Side chains at the interface of a minibinder and an anti-sigma factor antagonist

The starting design is a 93-residue minibinder that lays a helix and a strand against its target, an anti-sigma factor antagonist from Streptomyces.

Target sequence: MDSDDRREEHTKLRVSLGRHGGWTVASLAGEIDLLTVPGLRARLGDLLADHGGRPRVIIDLGAVTFCDAHGLSALIGVHHTAARRGGTVRLVVPQGRVRTILRITRPTHNLQVHDTLNDALTVDPA

Starting design: SLFNGLLIPVAFLTPYGDDDGDDEDRDYELHIVYEPLTKEEAEEIENNPNDYEEVVRKILRKKAKKVPPSPYTEIYIEQQARSFKRYVNYLAQ

A model of the two together, with the target as the first chain:
């Protein structure tokens, strides 16, 4: 029954998925905050569940214009979940406040933060 | 009022994982606790509708005195104040 299209989805955050070199790349665009984080958590959870084996995920925040502590908490949580499964999460974060927070506060020293997607793709596995 | 008793998010860091005795390598988890606005705080926000992000930052600084201190507290306050303004605008529709 495909007649239930009456609800339009309005979101300030878009998530696009791609694959590159054994990595799943989640490209985020827009704002990560109290209103958008529940959807983001669901999408990233599905991504990890679908990955099979040890997840290898790059989360690209290059088009993210705002990220609050709810967003940071969600990203840290996804990293911990992947690590428990023996997988890897790398972040692509442009220069700015979010990058500064992640690097200076070091909420986890194992969280990889890169300038560009190409940098994240070319780092040798340990 | 819409703001009286409304919960406001306060962010802070706690240690995560096993302590290996090296502070430089310690992992952290970011937490958010929810604190109710007092009647006085709610009135201050309502009385300053064009400046309430600044008012919310001041309120968050006061509430942040109750969580573990961090040199990064102001950064989280600014991020949470902007997010709270968006949330309040959603509720007002």
């Amino acid at each position: 029954m495909d007649s239930d299209d009456r609800r339009e989805e309005h979101t300030k955050l878009r998530v696009s998925l791609g694959r590159h070199g054994g990595w799943t790349v989640a490209s985020l665009a827009g704002e990560i905050d109290l209103l958008t984080v529940p959807g983001l958590r669901a999408r990233l959870g599905d991504l990890l569940a679908d990955h099979g084996g040890r997840p290898r995920v790059i989360i690209d925040l290059g088009a993210v214009t705002f990220c609050d502590a709810h967003g940071l908490s969600a990203l840290i949580g996804v990293h911990h979940t992947a690590a428990r499964r023996g997988g890897t999460v790398r972040l692509v974060v442009p220069q700015g406040r979010v990058r500064t927070i992640l690097r200076i506060t070091r909420p986890t020293h194992n969280l990889q933060v890169h300038d560009t997607l190409n940098d994240a793709l070319t780092v040798d596995p340990a | 009022s819409l703001f009286n008793g409304l919960l406001i998010p306060v962010a802070f860091l706690t240690p995560y994982g096993d302590d290996d005795g090296d502070d430089e390598d310690r992992d952290y988890e970011l937490h958010i606790v929810y604190e109710p606005l007092t009647k006085e705080e709610a009135e201050e926000i309502e009385n300053n509708p064009n400046d309430y992000e600044e008012v919310v930052r001041k309120i968050l600084r006061k509430k942040a005195k109750k969580v573990p201190p961090s040199p990064y507290t102001e950064i989280y306050i600014e991020q949470q104040a902007r997010s709270f303004k968006r949330y309040v605008n959603y509720l007002a529709q």

Every structure and change in binding described here comes from a computer model, with nothing measured by experiment.

The binder's third helix, from I75 to Y90, runs past target I101 and R97, across F66 to A69, and on to the loop carrying E31, L34 and L35. Its second strand sets L30, I32 and Y34 against the target helix spanning A69 to S73, while binder D25, D27 and Y28 meet target P107 to H109. Each candidate is built on the parent, the best design so far, and compared with it.

Q: What happens with R to E at loop position 26 and Y to L at position 28 in the second strand?

A: Predicted affinity is far lower. Binder R26 only grazes target R106, but Y28 rests on target P107 and shares a backbone hydrogen bond with it. The candidate cannot be placed reliably, and either the lost ring or the reversed charge could be responsible.

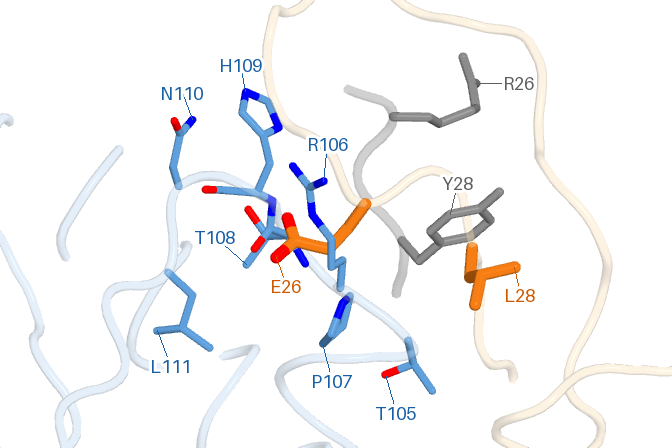
Y to L at position 28 and R to E at position 26 are overlaid on the parent's pose near target R106 and P107, with old side chains gray, new ones orange and target residues blue. Throughout, dashed lines are the polar contacts of just the one model drawn; the text goes by what most predictions agree on, which may be fewer bonds.

Q: How about Y to D at loop position 16, with R to Y at position 86 in the third helix?

A: This pair comes out far behind in the prediction, without a dependable pose. In the parent, Y16 lies against target H80 and R86 forms a salt bridge with target E31. Both an aromatic contact and a charge pair are given up, so their costs cannot be separated.

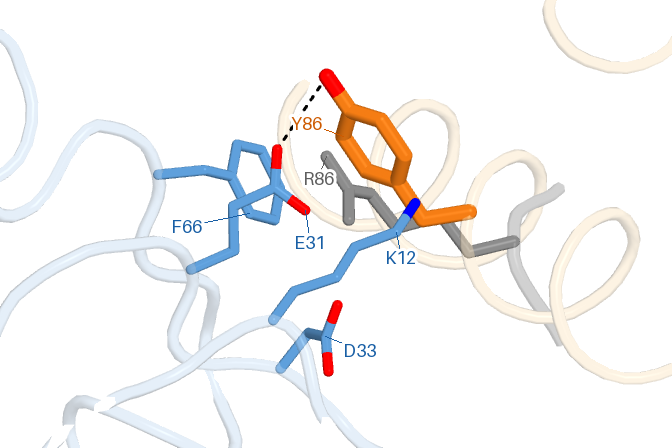
R to Y at position 86, with target E31, D33 and F66.

Q: What follows from E to Y at loop position 24 and Y to V at helix position 87?

A: They are expected to reduce affinity, and the binding geometry becomes uncertain. Binder E24 hardly reaches target R106, whereas Y87 leans on target L34. Valine is shorter and less suited to a helix, so it may cover that leucine poorly.

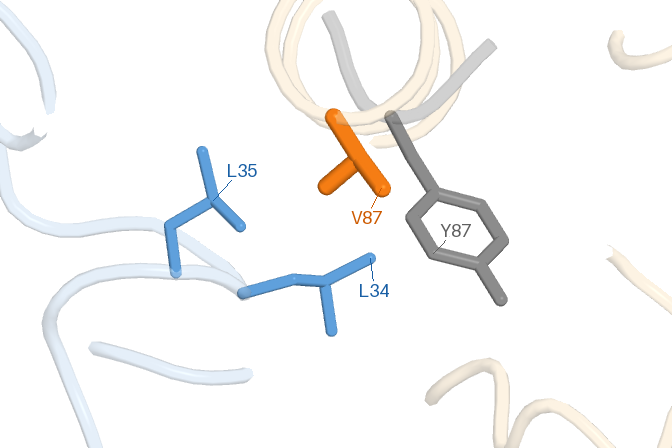
Y to V at position 87, beside target L34 and L35.

Q: How does I to E at position 32, in the second strand, fare?

A: Predicted affinity is lower. The parent's I32 sits against target A69 and H70. No trustworthy pose emerges for glutamate, but burying a charge in place of a hydrocarbon is a likely penalty.

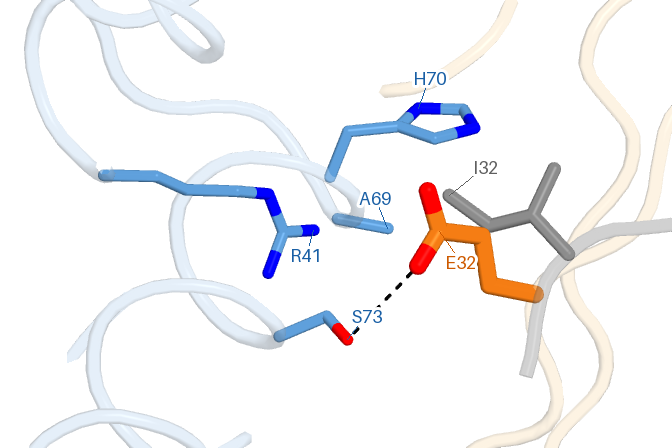
I to E at position 32, facing target A69, H70 and S73.

Q: Suppose Y to R at loop position 72 comes with Q to A at helix position 79?

A: The candidate comes out behind in the prediction, with its placement unresolved. Binder Y72 covers target I104 and T105, Q79 touches target D68 and I101, and each hydrogen bonds to the target backbone. Losing either set of contacts could matter.

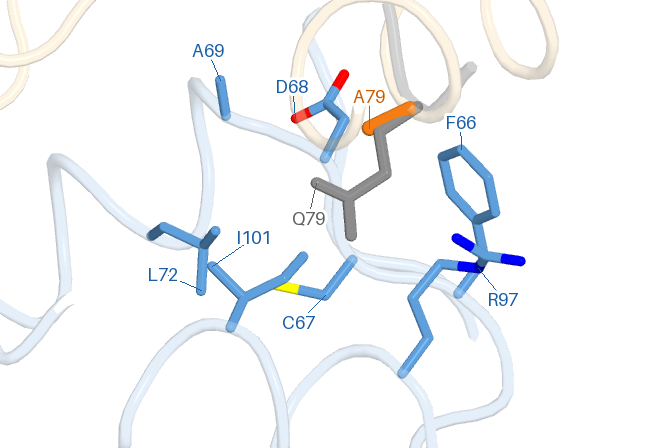
Q to A at position 79, overlaid on the parent's pose near target C67, D68 and I101.

Q: What does E to Y at position 24 do alone?

A: Predicted affinity is essentially unchanged. The tyrosine finds no lasting partner, and binder Y72 slips off target T105. This suggests that valine at position 87 was the costly half of the earlier pair.

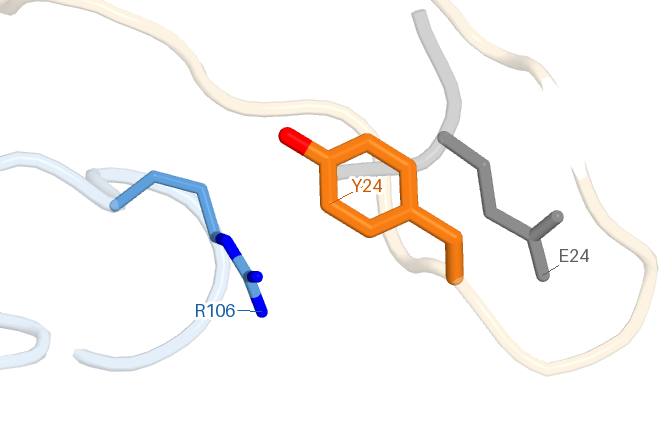
E to Y at position 24 near target R106, with the parent overlaid on the new pose.

Q: And I to M at position 75, in the third helix?

A: This substitution is expected to reduce affinity. Binder I75 meets target I101, and the methionine version has no well-defined pose. Both side chains are hydrophobic, so shape or flexibility may be the difference.

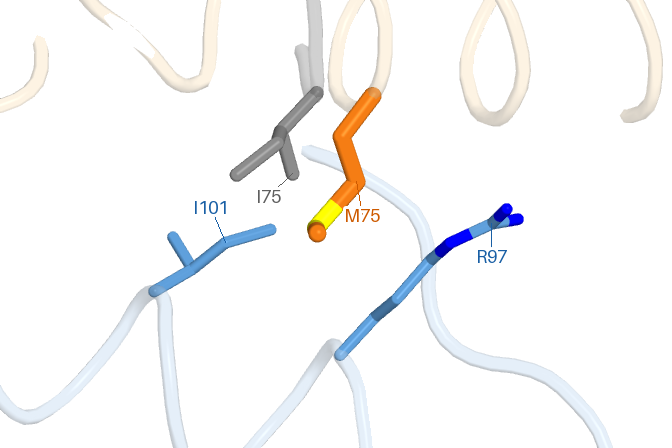
I to M at position 75, with target R97 and I101.

Q: Where do D to Y at loop position 27 and R to K at helix position 86 leave the design?

A: It comes out far ahead in the prediction and becomes the parent. Position 27 trades hydrogen bonds to target T108 and H109 for packing against R106 and H109. Binder K86 keeps the salt bridge to target E31, adds one to D33 and touches L35. Lysine appears to fit this acidic pair well, though either substitution may supply the gain.

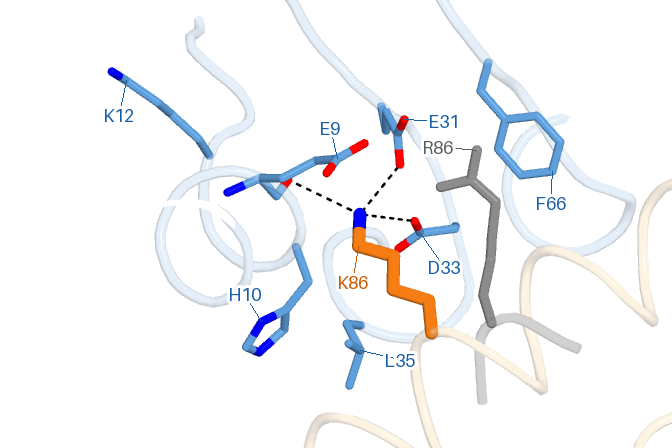
R to K at position 86, among target E31, D33 and L35.

Q: What about I to L at position 75 with K to R at position 86, both in the helix?

A: Predicted affinity is far lower. Binder L75 touches target I104 as well as I101, while R86 keeps target E31 and picks up F66 but loses D33 and L35. The lost D33 bridge is a plausible cause, although leucine may also fit less well than isoleucine.

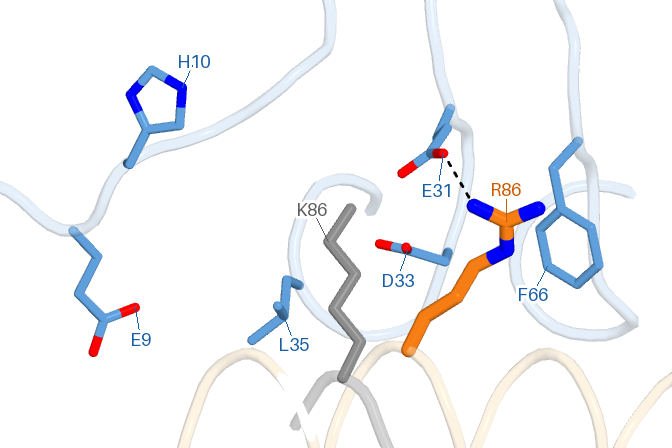
K to R at position 86, with target E31, D33 and F66.

Q: How do D to W at loop position 25 and Y to D at helix position 87 compare with the parent?

A: They come out behind in the prediction. Binder D25 only brushes target R106, and tryptophan holds no contact. Where Y87 covered target L34 and L35, aspartate retains L34 and hydrogen bonds to H70, but brings its charge close to target D68. Repulsion may contribute, as may packing lost at binder P9, L30 and I32.

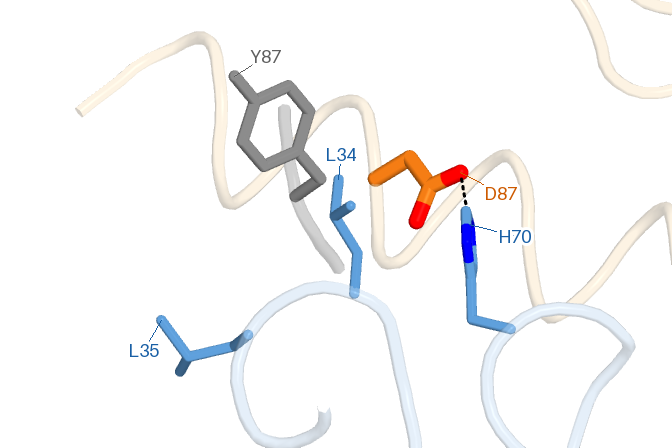
Y to D at position 87, near target L34, L35 and H70.

Q: What is the effect of Q to L at position 80 and Y to Q at position 90, along the helix?

A: Predicted affinity is lower. Leucine touches target A69 but cannot make glutamine's hydrogen bond to its backbone. Binder Y90 lay against target H10 and L35, whereas Q90 scarcely reaches L35. Either loss could explain the result.

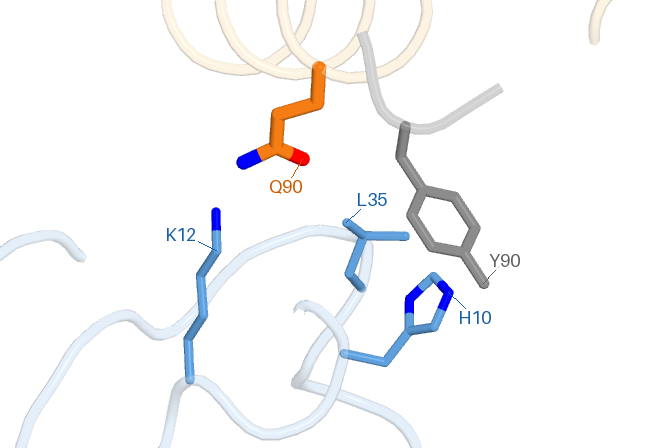
Y to Q at position 90, beside target H10 and L35.

Q: What comes of Y to L at helix position 76?

A: It is expected to enhance affinity greatly, and this candidate becomes the parent. Binder Y76 touched target A69 and I101, yet leucine has no persistent contact, so its own contacts do not explain the gain. Elsewhere, binder Y28 now meets target I104, Y72 meets I101 and Q80 meets D68, while binder L30 and I75 lose some packing. Perhaps removing the bulky ring lets the surfaces settle together differently.

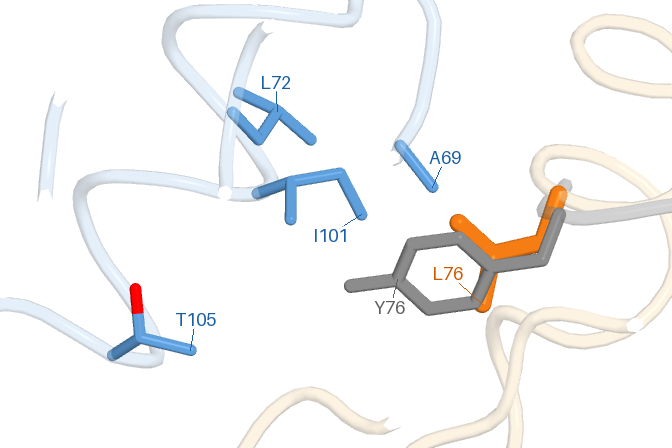
Y to L at position 76, with target A69, L72 and I101.

Q: What about two loop substitutions, Y to M at position 27 and Q to N at position 93?

A: The prediction is about level, and the parent stays. Binder Y27 now lies on target I104 and P107, and methionine offers seemingly comparable packing on I104 and R106. Neither residue at position 93 engages the target steadily.

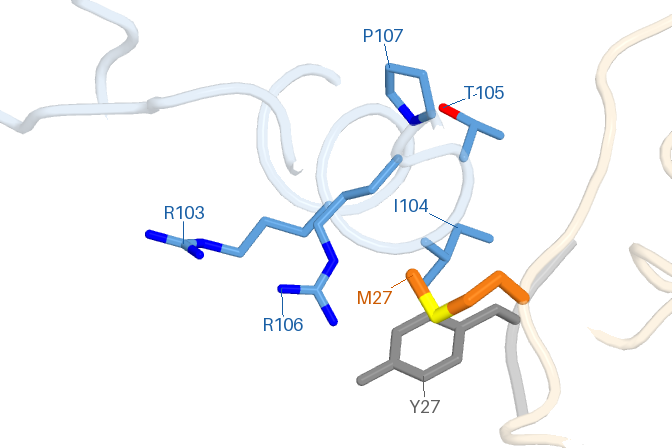
Y to M at position 27, near target I104, R106 and P107.

Q: How does E to Q at helix position 78 turn out?

A: Predicted affinity hardly moves, and the substitution is not kept. A salt bridge with target R97 gives way to a glancing touch. That charge pair may be worth little, as is common when water competes for both partners.

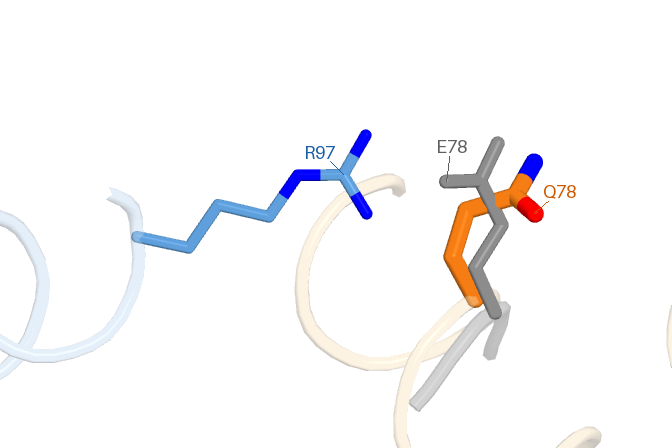
E to Q at position 78, opposite target R97.

Q: What happens with Q to M at position 79 and K to A at position 85, both helical?

A: Predicted affinity is higher, and both pass into the parent. Binder Q79 touched target F66 and D68 and hydrogen bonded to the C67 backbone. Methionine gives up that bond but nestles against target D68, L72, R97 and V98, and binder I75 regains target I101. Position 85 has no stable contact either way, so added hydrophobic packing is the likelier explanation, though it is not isolated.

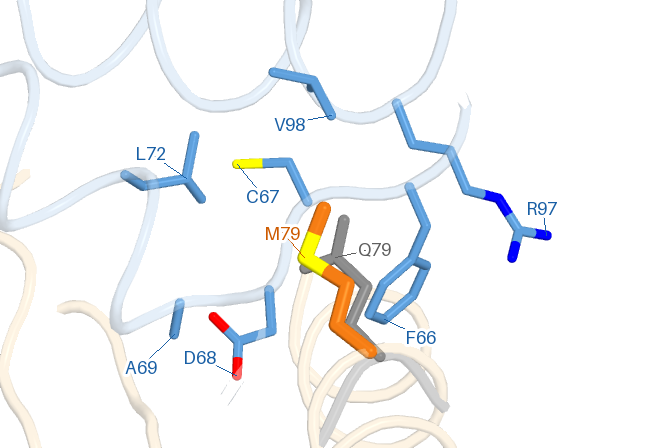
Q to M at position 79, among target D68, L72, R97 and V98.

Q: And Y to S at loop position 27 with K to N at helix position 86?

A: The candidate roughly ties in the prediction, so the parent stands. Serine gives up packing on target I104 and P107, and asparagine replaces salt bridges to target E31 and D33 with a hydrogen bond to D33. The contacts do not explain why this costs so little, though reaching D33 may matter more than carrying a charge.

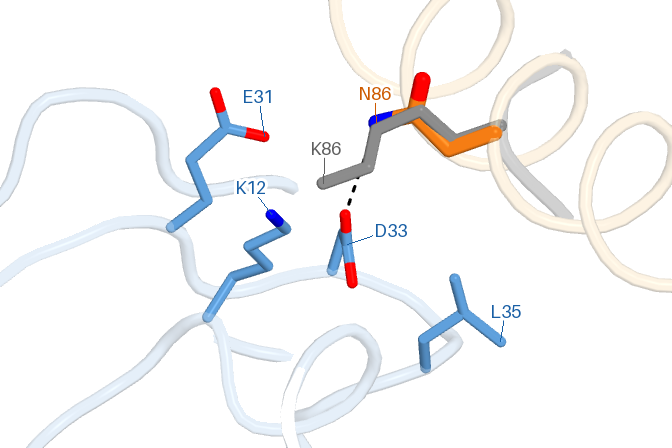
K to N at position 86, with target E31, D33 and L35.

The best design overall comes out far ahead of the start in the prediction, with a confidently modelled interface. It carries D to Y at position 27, Y to L at position 76, Q to M at position 79, K to A at position 85 and R to K at position 86.

Its sequence: SLFNGLLIPVAFLTPYGDDDGDDEDRYYELHIVYEPLTKEEAEEIENNPNDYEEVVRKILRKKAKKVPPSPYTEILIEMQARSFAKYVNYLAQ

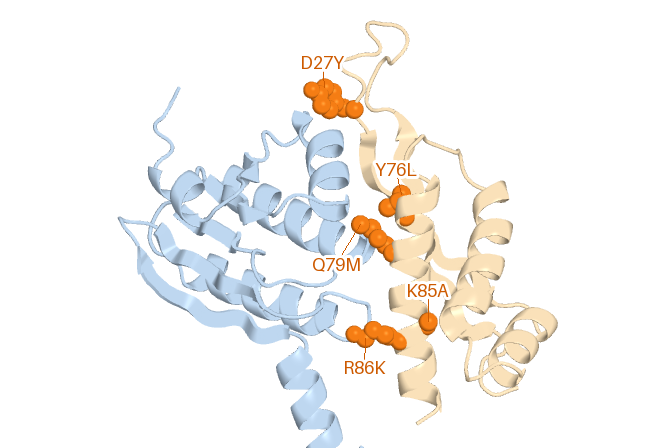
The whole final complex, with the target pale blue, the binder pale orange and side chains that differ from the start as orange spheres.

Against this target, the predictions favor a helix with isoleucine at 75 beside target I101, leucine in preference to tyrosine at 76, and probably methionine at 79 reaching target L72 and V98. Position 86 appears to suit a side chain that engages target D33, as lysine and asparagine do and arginine does not. On evidence from paired substitutions, they also favor keeping binder Q80 for its bond to the target backbone, Y87 and Y90 over target L34 and L35, and Y28 and Y72 around target I104.

On the strand, the predictions favor hydrophobic I32 against target A69 and H70. Binder positions 24, 27, 78 and 93 appear more tolerant. The choices to avoid are acidic residues at 32 or 87, methionine at 75, and probably valine at 87.